# Designing a minibinder against a Peptostreptococcaceae nucleotidase

Target, a nucleotidase from Peptostreptococcaceae: MKRLNICIDIDGTMTDPYYFMPYFNKYFNKDLSQDDCTTHRIDELYELHREEMDIFYEKEGEHMHRNATILPKVKEVFDELINYHNLYIVTARSERMAEITKEWLEKHDIPEVQLHSLGSYYKVDKAKELNCDVFIEDNPQNSLEIAESGIKVLLMDTNYNKTLSHKNIIRVQNWNDIKLHIDKLSKQ

Starting binder: MNLRWATEKDLREYVERNPRFREAVRRAIREHGELPREVAEEMVREIGGDPEELRRVARELFR

Computed backbone of the complex, before any changes:
Amino acid sequence: MKRLNICIDIDGTMTDPYYFMPYFNKYFNKDLSQDDCTTHRIDELYELHREEMDIFYEKEGEHMHRNATILPKVKEVFDELINYHNLYIVTARSERMAEITKEWLEKHDIPEVQLHSLGSYYKVDKAKELNCDVFIEDNPQNSLEIAESGIKVLLMDTNYNKTLSHKNIIRVQNWNDIKLHIDKLSKQ
Amino acid sequence: MNLRWATEKDLREYVERNPRFREAVRRAIREHGELPREVAEEMVREIGGDPEELRRVARELFR
Repeated sequence: MKRLNICIDIDGTMTDPYYFMPYFNKYFNKDLSQDDCTTHRIDELYELHREEMDIFYEKEGEHMHRNATILPKVKEVFDELINYHNLYIVTARSERMAEITKEWLEKHDIPEVQLHSLGSYYKVDKAKELNCDVFIEDNPQNSLEIAESGIKVLLMDTNYNKTLSHKNIIRVQNWNDIKLHIDKLSKQ
Repeated sequence: MNLRWATEKDLREYVERNPRFREAVRRAIREHGELPREVAEEMVREIGGDPEELRRVARELFR
């Protein structure tokens, strides 16, 4: 069994990928559904200008992140994997959200792992710095960039990444599926 | 899932560090003498940014 370096995104990977929608719907008086979320670009989905996005995030961002819905089995899979692998959380969330992110992880009993709040959309440099063997992601642009760099990606199946395909990308449905694929990779 | 708009810093980082993004900018400049607005609009679609900021970044990096 090989010890793997596993990088794990938060939003859309550990969380329900659509948890933001009730907040945006309420704030902008919209009624979009999961089925409408065919792009990972929330400003495009809601037809927002930069200033509107910035004001929303300033007013609602902390509350939204504190209440992000965790996906089933995340804790259980983290508990199993941490005994055999090196786990790193790598998120585009800004550093100023790091304390809120730590509180959310503790709230959900996620074991203590390194948290890298990049404040940046480009994750390949951090993944290489960590000698990442596999990256768990939902974002189609991030996933494609990571996969093209030679790093295997476990891609969470969502409405906004349906068309993405690459030889280094394996599409997964849930955290049990993630565990299965990690176990396979560790036996190679 | 990106919950915020990409900043000019994010766009510069992409042009500087992302080989496919960087080459797309270089090809556009080679073909058109600049990064056209329509191309910039397509390029920022995936990361959420201001196409005019990307065009400015491109001019600065490829003088």

All structures and outcomes here are computed predictions of the binding interface, and none has been measured.

## R4F+W5F

How does R4F+W5F rate against the starting baseline: better binder, worse, or equivalent?

Worse, by prediction. In the binder's opening loop, Arg4 hydrogen bonds to the backbone of target Gly119 and leans on Tyr121, while Trp5 rests against target Asp43, His49, Arg50 and Met53. Phenylalanine lacks both arginine's polar tip and tryptophan's breadth. The variant cannot be placed reliably, and either swap could be responsible.

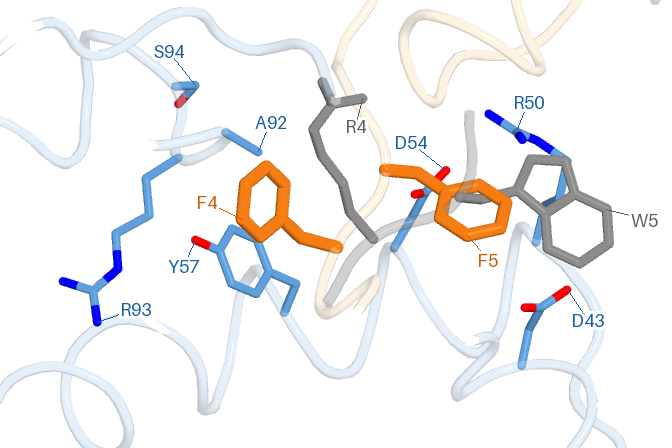
R4F+W5F near target Asp43, Arg50 and Tyr57, with old side chains gray, new ones orange and target residues blue. In every panel, a dashed line is a polar contact in that particular model; the discussion ignores those that don't recur across predictions.

## M1S+I47L+G49D

Would M1S+I47L+G49D disrupt binding to the target?

Yes, predicted binding suffers. The binder's Met1 nestles among target Asp11, Phe20, His40, Ile42 and Tyr160, a space serine is probably too small to fill. Binder Ile47, in the third helix, only grazes the target, and Gly49, in the following loop, has no lasting contact. No dependable bound structure emerges, so the swaps cannot be judged separately.

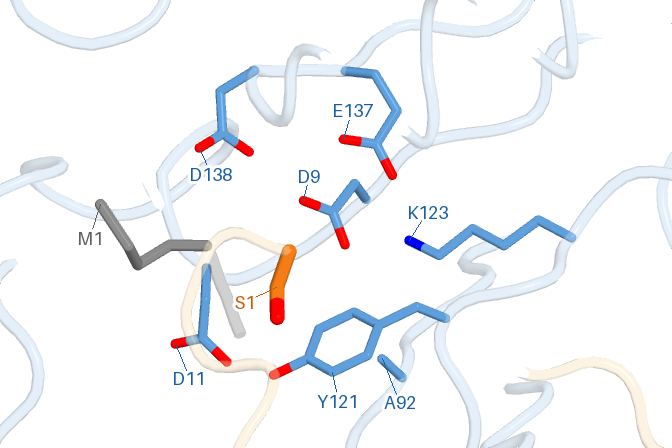
M1S with target Asp11, Tyr121 and Asp138.

## R4M+D10G

Is binding worse or better with R4M+D10G?

It is predicted to be worse. Binder Arg4 and Asp10, the latter in the first helix, both lie against target Tyr121. Methionine cannot reproduce arginine's hydrogen bond to target Gly119, and glycine removes a side chain and tends to loosen helices. Either may matter, but the binder's placement is too uncertain to tell.

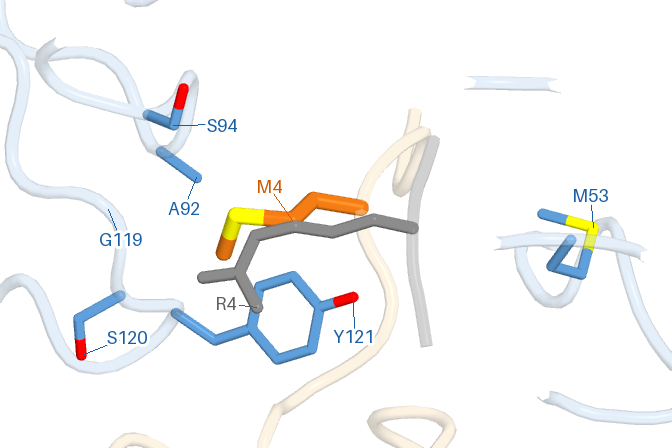
R4M beside target Gly119, Ser120 and Tyr121.

## E46P

Does E46P make the binder less effective?

No, it is modelled as about equally effective. In the binder's third helix, proline keeps Glu46's backbone hydrogen bond to target His40 and its contact with Gln141. The negative charge therefore seems dispensable. With no clear gain, the baseline stays.

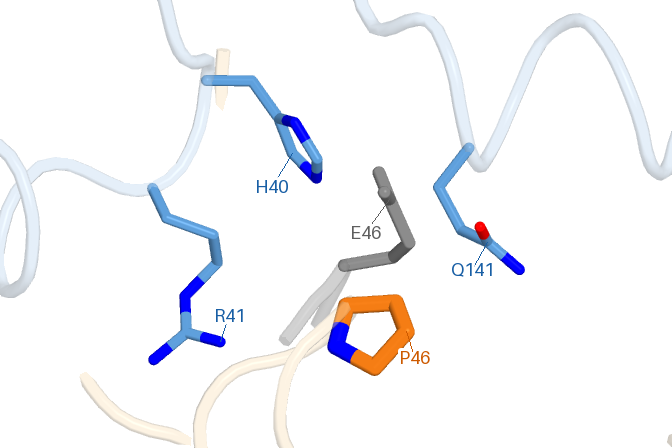
E46P near target His40, Arg41 and Gln141.

## A6P

What is the verdict on A6P: tighter, looser, or the same binding?

Tighter, the prediction says. Like alanine, Pro6 in the binder's opening loop touches target Tyr121, and it adds a backbone hydrogen bond to target Arg50. Binder Leu3 now reaches target Tyr19 and binder Asp10 bonds to the Tyr121 backbone, although binder Tyr14 loses target Glu145. Proline's ring may hold the loop in a favorable shape. A6P joins the baseline.

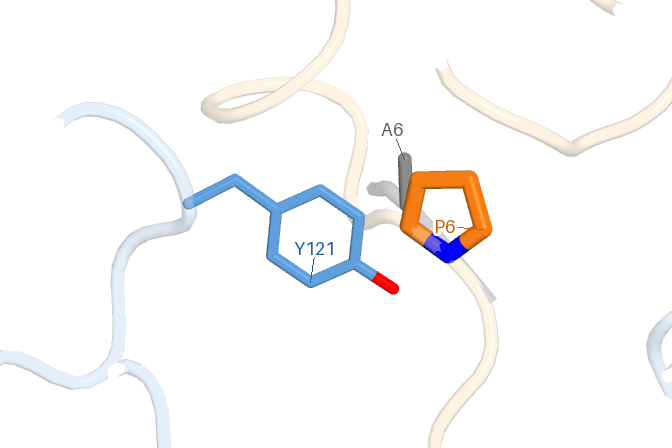
A6P beside target Tyr121.

## E13S

Does E13S give a better binder, a worse one, or an equivalent?

A worse one, as computed. Glu13, in the binder's first helix, hydrogen bonds to target Ser120 and lies along Tyr122. Serine keeps the bond but loses the packing, suggesting that length matters here. Binder Lys9 gains a salt bridge to target Glu95, but binder Trp5 loses target His49 and Pro6 loses its bond to target Arg50.

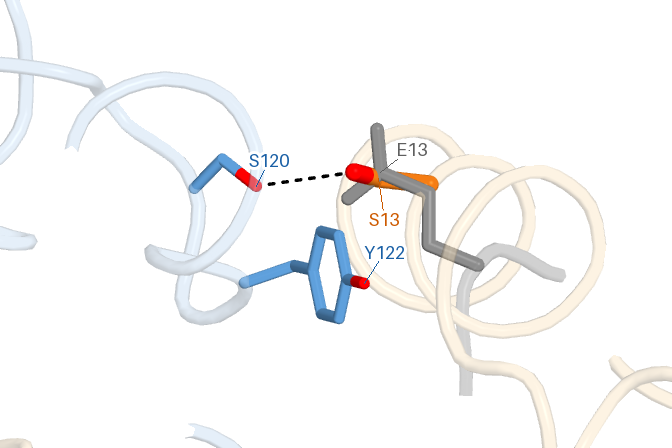
E13S with target Ser120 and Tyr122.

## M1E+Y14E

Would M1E+Y14E interfere with binding?

Yes, predicted binding is far worse. The binder's Met1 gives way to a charge among the target's hydrophobic Phe20 and Ile42, near acidic Asp11 and Asp138. Binder Tyr14, in the first helix, brushes target Gln141 and Glu145, so glutamate there also faces an acid. Repulsion is plausible at both sites, though the complex is too uncertain to confirm it.

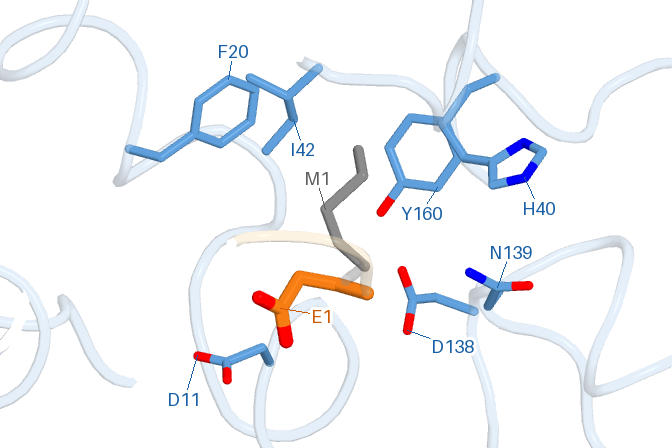
M1E among target Asp11, Phe20, Ile42 and Asp138.

## G49Q

Does binding get worse or better with G49Q?

Worse, according to the prediction. The binder's loop residue Gly49 only skims target Arg41 and Asp43, yet with glutamine there the binder finds no convincing position. The loop may need glycine's flexibility or small size, which would also fit the earlier variant containing G49D.

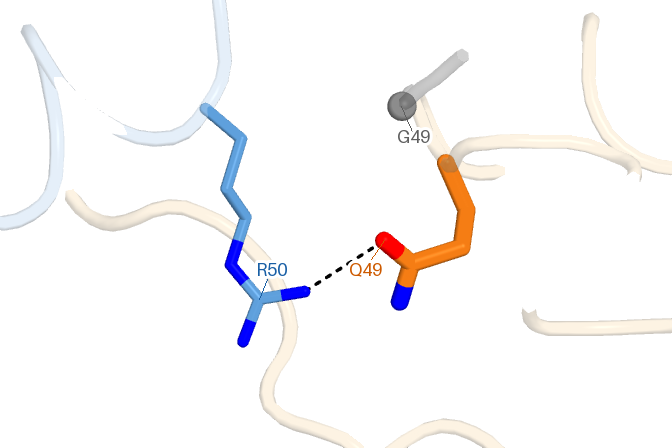
G49Q near target Arg50.

## R17Y+F21Y

Does R17Y+F21Y render the binder less effective?

No, it is predicted to be more effective. In the binder's first helix, Tyr17 keeps Arg17's contact with target Tyr122 but gives up the salt bridge to Asp125. Binder Pro6 also loses its bond to target Arg50, and loop position 21 has no persistent contact with either side chain. An aromatic neighbor may suit Tyr122, but the contacts do not establish why the pair helps. Both swaps enter the baseline.

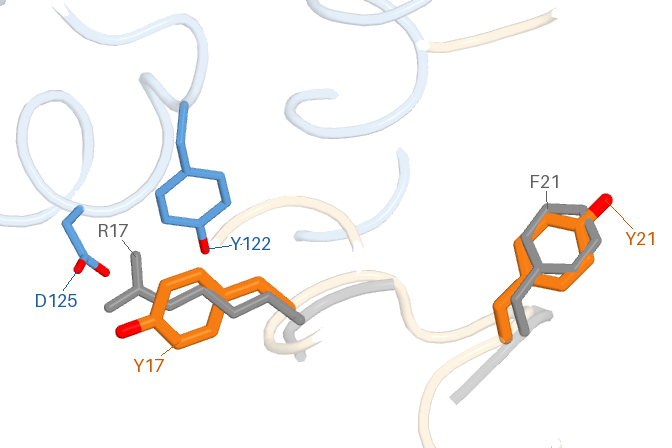
R17Y+F21Y with target Tyr122 and Asp125.

## P6V+E46L

Is binding tighter, looser, or the same with P6V+E46L?

Looser, as modelled. Binder Val6 still touches target Tyr121, while binder Leu46 keeps the backbone bond to target His40 and adds contact with Gln141. The start of the binder also shifts: Asn2 bonds to target His40, Ile42 and Asn139, Met1 loses its backbone bond to target Asp11, and Leu3 leaves target Tyr19. Losing proline's rigidity could explain the decline, but neither swap is isolated.

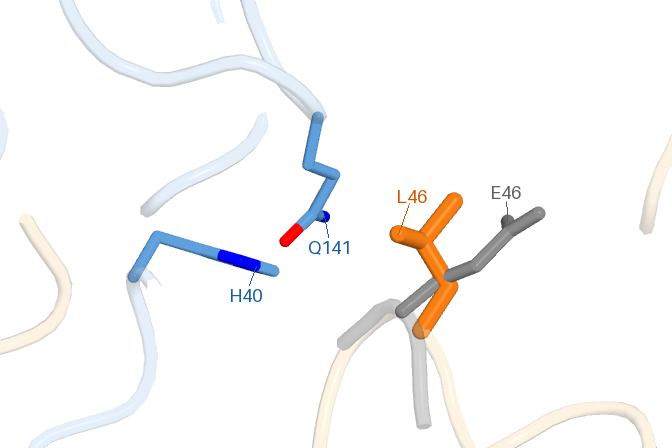
E46L beside target His40 and Gln141.

## R4D+E13S

How does R4D+E13S compare: better binder, worse, or equivalent?

The prediction is a worse binder. Asp4 keeps the opening loop's backbone bond to target Tyr121 but loses arginine's packing against Tyr57 and Tyr121. Binder Ser13 touches target Tyr122 this time, and bonds to Glu145 instead of Ser120. The shift around binder Asn2 recurs. E13S alone hurt an earlier baseline, so R4D's share is unclear.

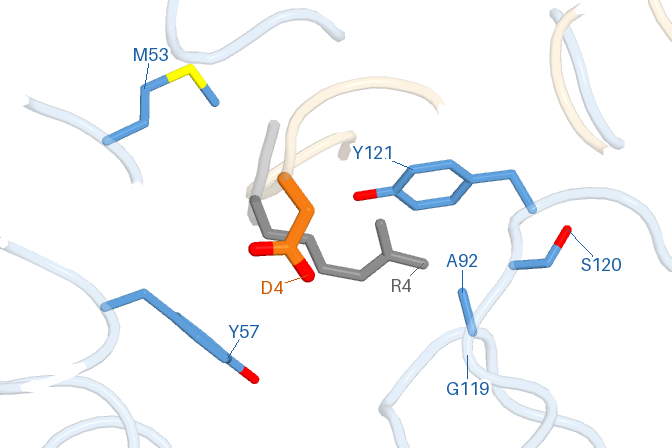
R4D near target Tyr57, Gly119 and Tyr121.

## I29L

Would I29L disrupt binding?

Yes, it is computed to weaken binding. Position 29 lies in the binder's second helix, and neither side chain makes sustained contact with the target. The contacts offer no explanation, though leucine's different branching might alter the binder's own packing.

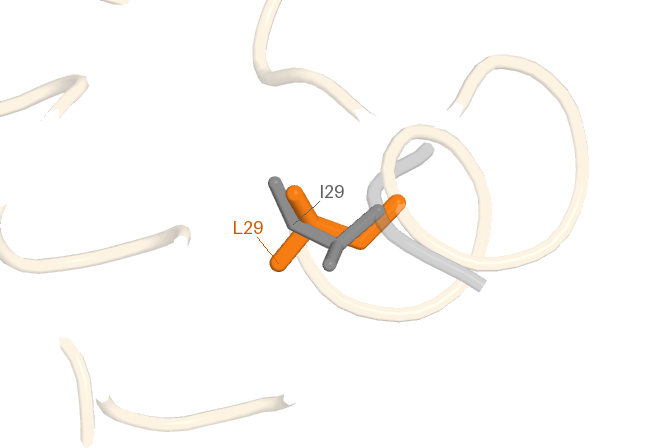
I29L, with no target residue close enough to draw.

## N2D

Is binding to the target worse or better with N2D?

Far worse, by prediction. In the opening loop, Asp2 retains Asn2's contact with target Tyr121 and gains bonds to target His40, Ile42 and Asn139, while binder Met1 loses target Ile42 and its backbone bond to Asp11. Asparagine makes that same shift in other variants, so the likelier problem is a negative charge in a site that includes target Asp11 and Asp138.

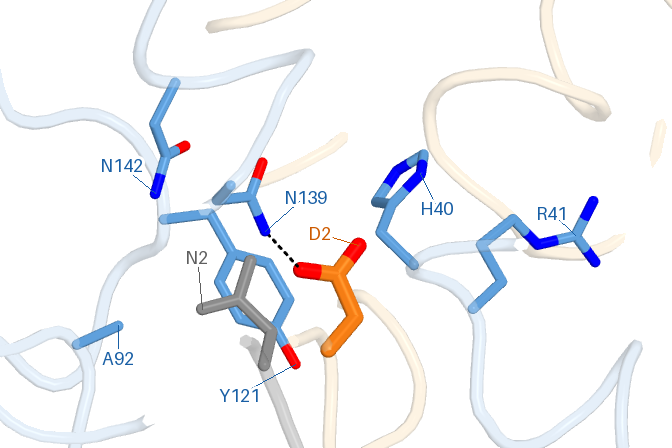
N2D among target His40, Tyr121 and Asn139.

## D10K

Does D10K leave the binder less effective?

Yes, far less in the prediction. Asp10, in the binder's first helix, sits against target Tyr121 and hydrogen bonds to its backbone. Lysine is longer and oppositely charged, and the variant yields no trustworthy complex. A short hydrogen bond acceptor seems to suit this spot, consistent with the earlier variant containing D10G.

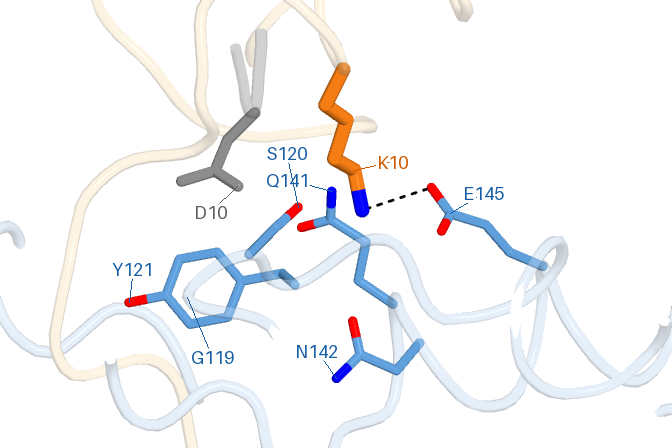
D10K near target Ser120, Tyr121 and Glu145.

## Y14H+I47V

What is the verdict on Y14H+I47V: tighter, looser, or the same?

Predicted binding is looser. Binder Tyr14 rests on target Gln141, whereas the smaller histidine only brushes Gln141 and Glu145. Binder Val47 preserves isoleucine's contact with target Tyr121. Elsewhere, binder Arg4 gains a bond to target Ala92, but binder Arg20 loses its salt bridge to target Glu148. Thinner packing may be the cost, though it cannot be assigned to one swap.

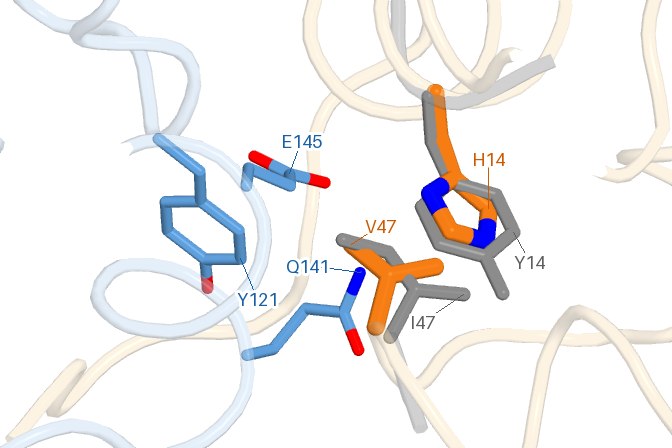
Y14H+I47V with target Tyr121, Gln141 and Glu145.

## I47K

Is the I47K binder better, worse, or equivalent?

It is modelled as far worse. Ile47, in the binder's third helix, offers a hydrophobic surface to target Tyr121, which lysine abandons for Gln141. The shift around binder Asn2 returns, and binder Leu3 loses target Tyr19 and Met64. A compact, nonpolar side chain probably fits best. Even leucine and valine appeared in poorer variants, albeit alongside other swaps.

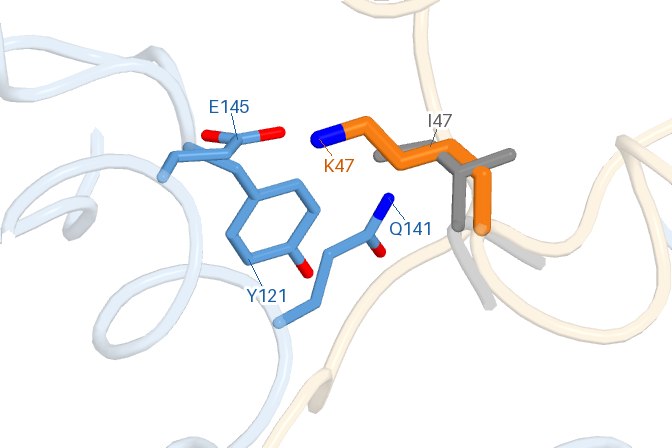
I47K near target Tyr121, Gln141 and Glu145.

## L11Y+M43I+E46Q

Would L11Y+M43I+E46Q disrupt binding to the target?

No, predicted binding is far better. In the binder's third helix, Gln46 keeps the backbone bond to target His40 and adds contact with Gln141, while Ile43, like methionine, stays off the interface. Tyr11, in the binder's first helix, just reaches target Arg50, where leucine had no regular contact.

Binder Asn2 again bonds to target His40, Ile42 and Asn139 as Met1 releases its backbone bond to target Asp11. Both this shift and the Gln141 contact also occur in poorer variants, so neither explains the gain by itself. Better packing within the binder is possible, but no single swap can take the credit. All three join the baseline.

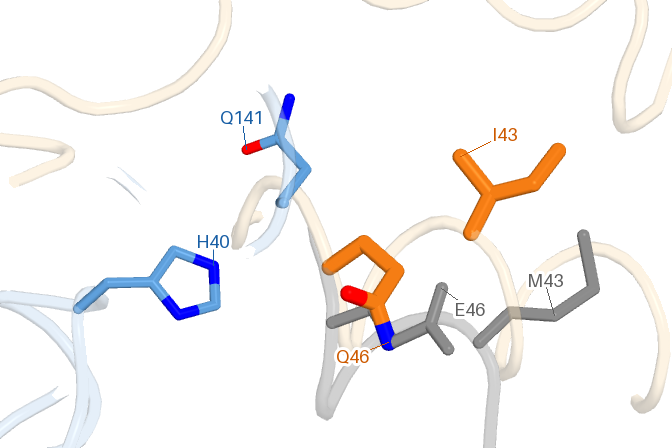
E46Q and M43I with target His40 and Gln141.

## The resulting design

The best design carries A6P+L11Y+R17Y+F21Y+M43I+E46Q. It has a confidently modelled interface and is predicted to bind far better than the starting binder.

Final binder: MNLRWPTEKDYREYVEYNPRYREAVRRAIREHGELPREVAEEIVRQIGGDPEELRRVARELFR

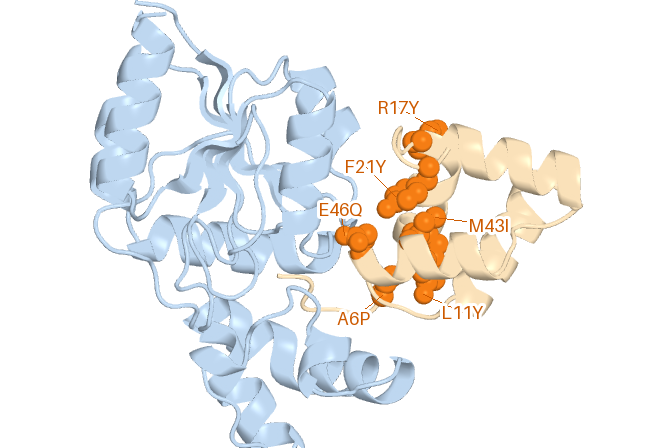
The whole final complex, with the target pale blue, the binder pale orange and side chains that differ from the start as orange spheres.

## What does this target want from a binder?

The predictions favor an opening loop that fits closely into the target. Hydrophobic binder residues Met1 and Leu3 meet target Phe20, and neutral Asn2 bonds to the backbone of target His40 and Ile42. The binder's long Arg4 lies along target Tyr121, its broad Trp5 covers target Asp43, His49, Arg50 and Met53, and a rigid proline is preferred at position 6.

They also favor surrounding target Tyr121 and Tyr122. On the binder, that means a short acceptor at 10, a long polar side chain at 13, tyrosines at 14 and 17, and isoleucine at 47. Salt bridges complete the interface, joining binder Lys9, Arg20 and Glu53 to target Glu95, Glu148 and Arg50, respectively. Binder position 46 holds target His40 through its backbone and appears not to need a charge.

The clearest things to avoid in the binder, each judged from a single swap, are aspartate at 2, lysine at 10 or 47, serine at 13, glutamine in place of Gly49 and leucine in place of Ile29. Replacing Met1, Arg4, Trp5 or Tyr14 also looks risky, although the predictions cover those changes only in combination with others.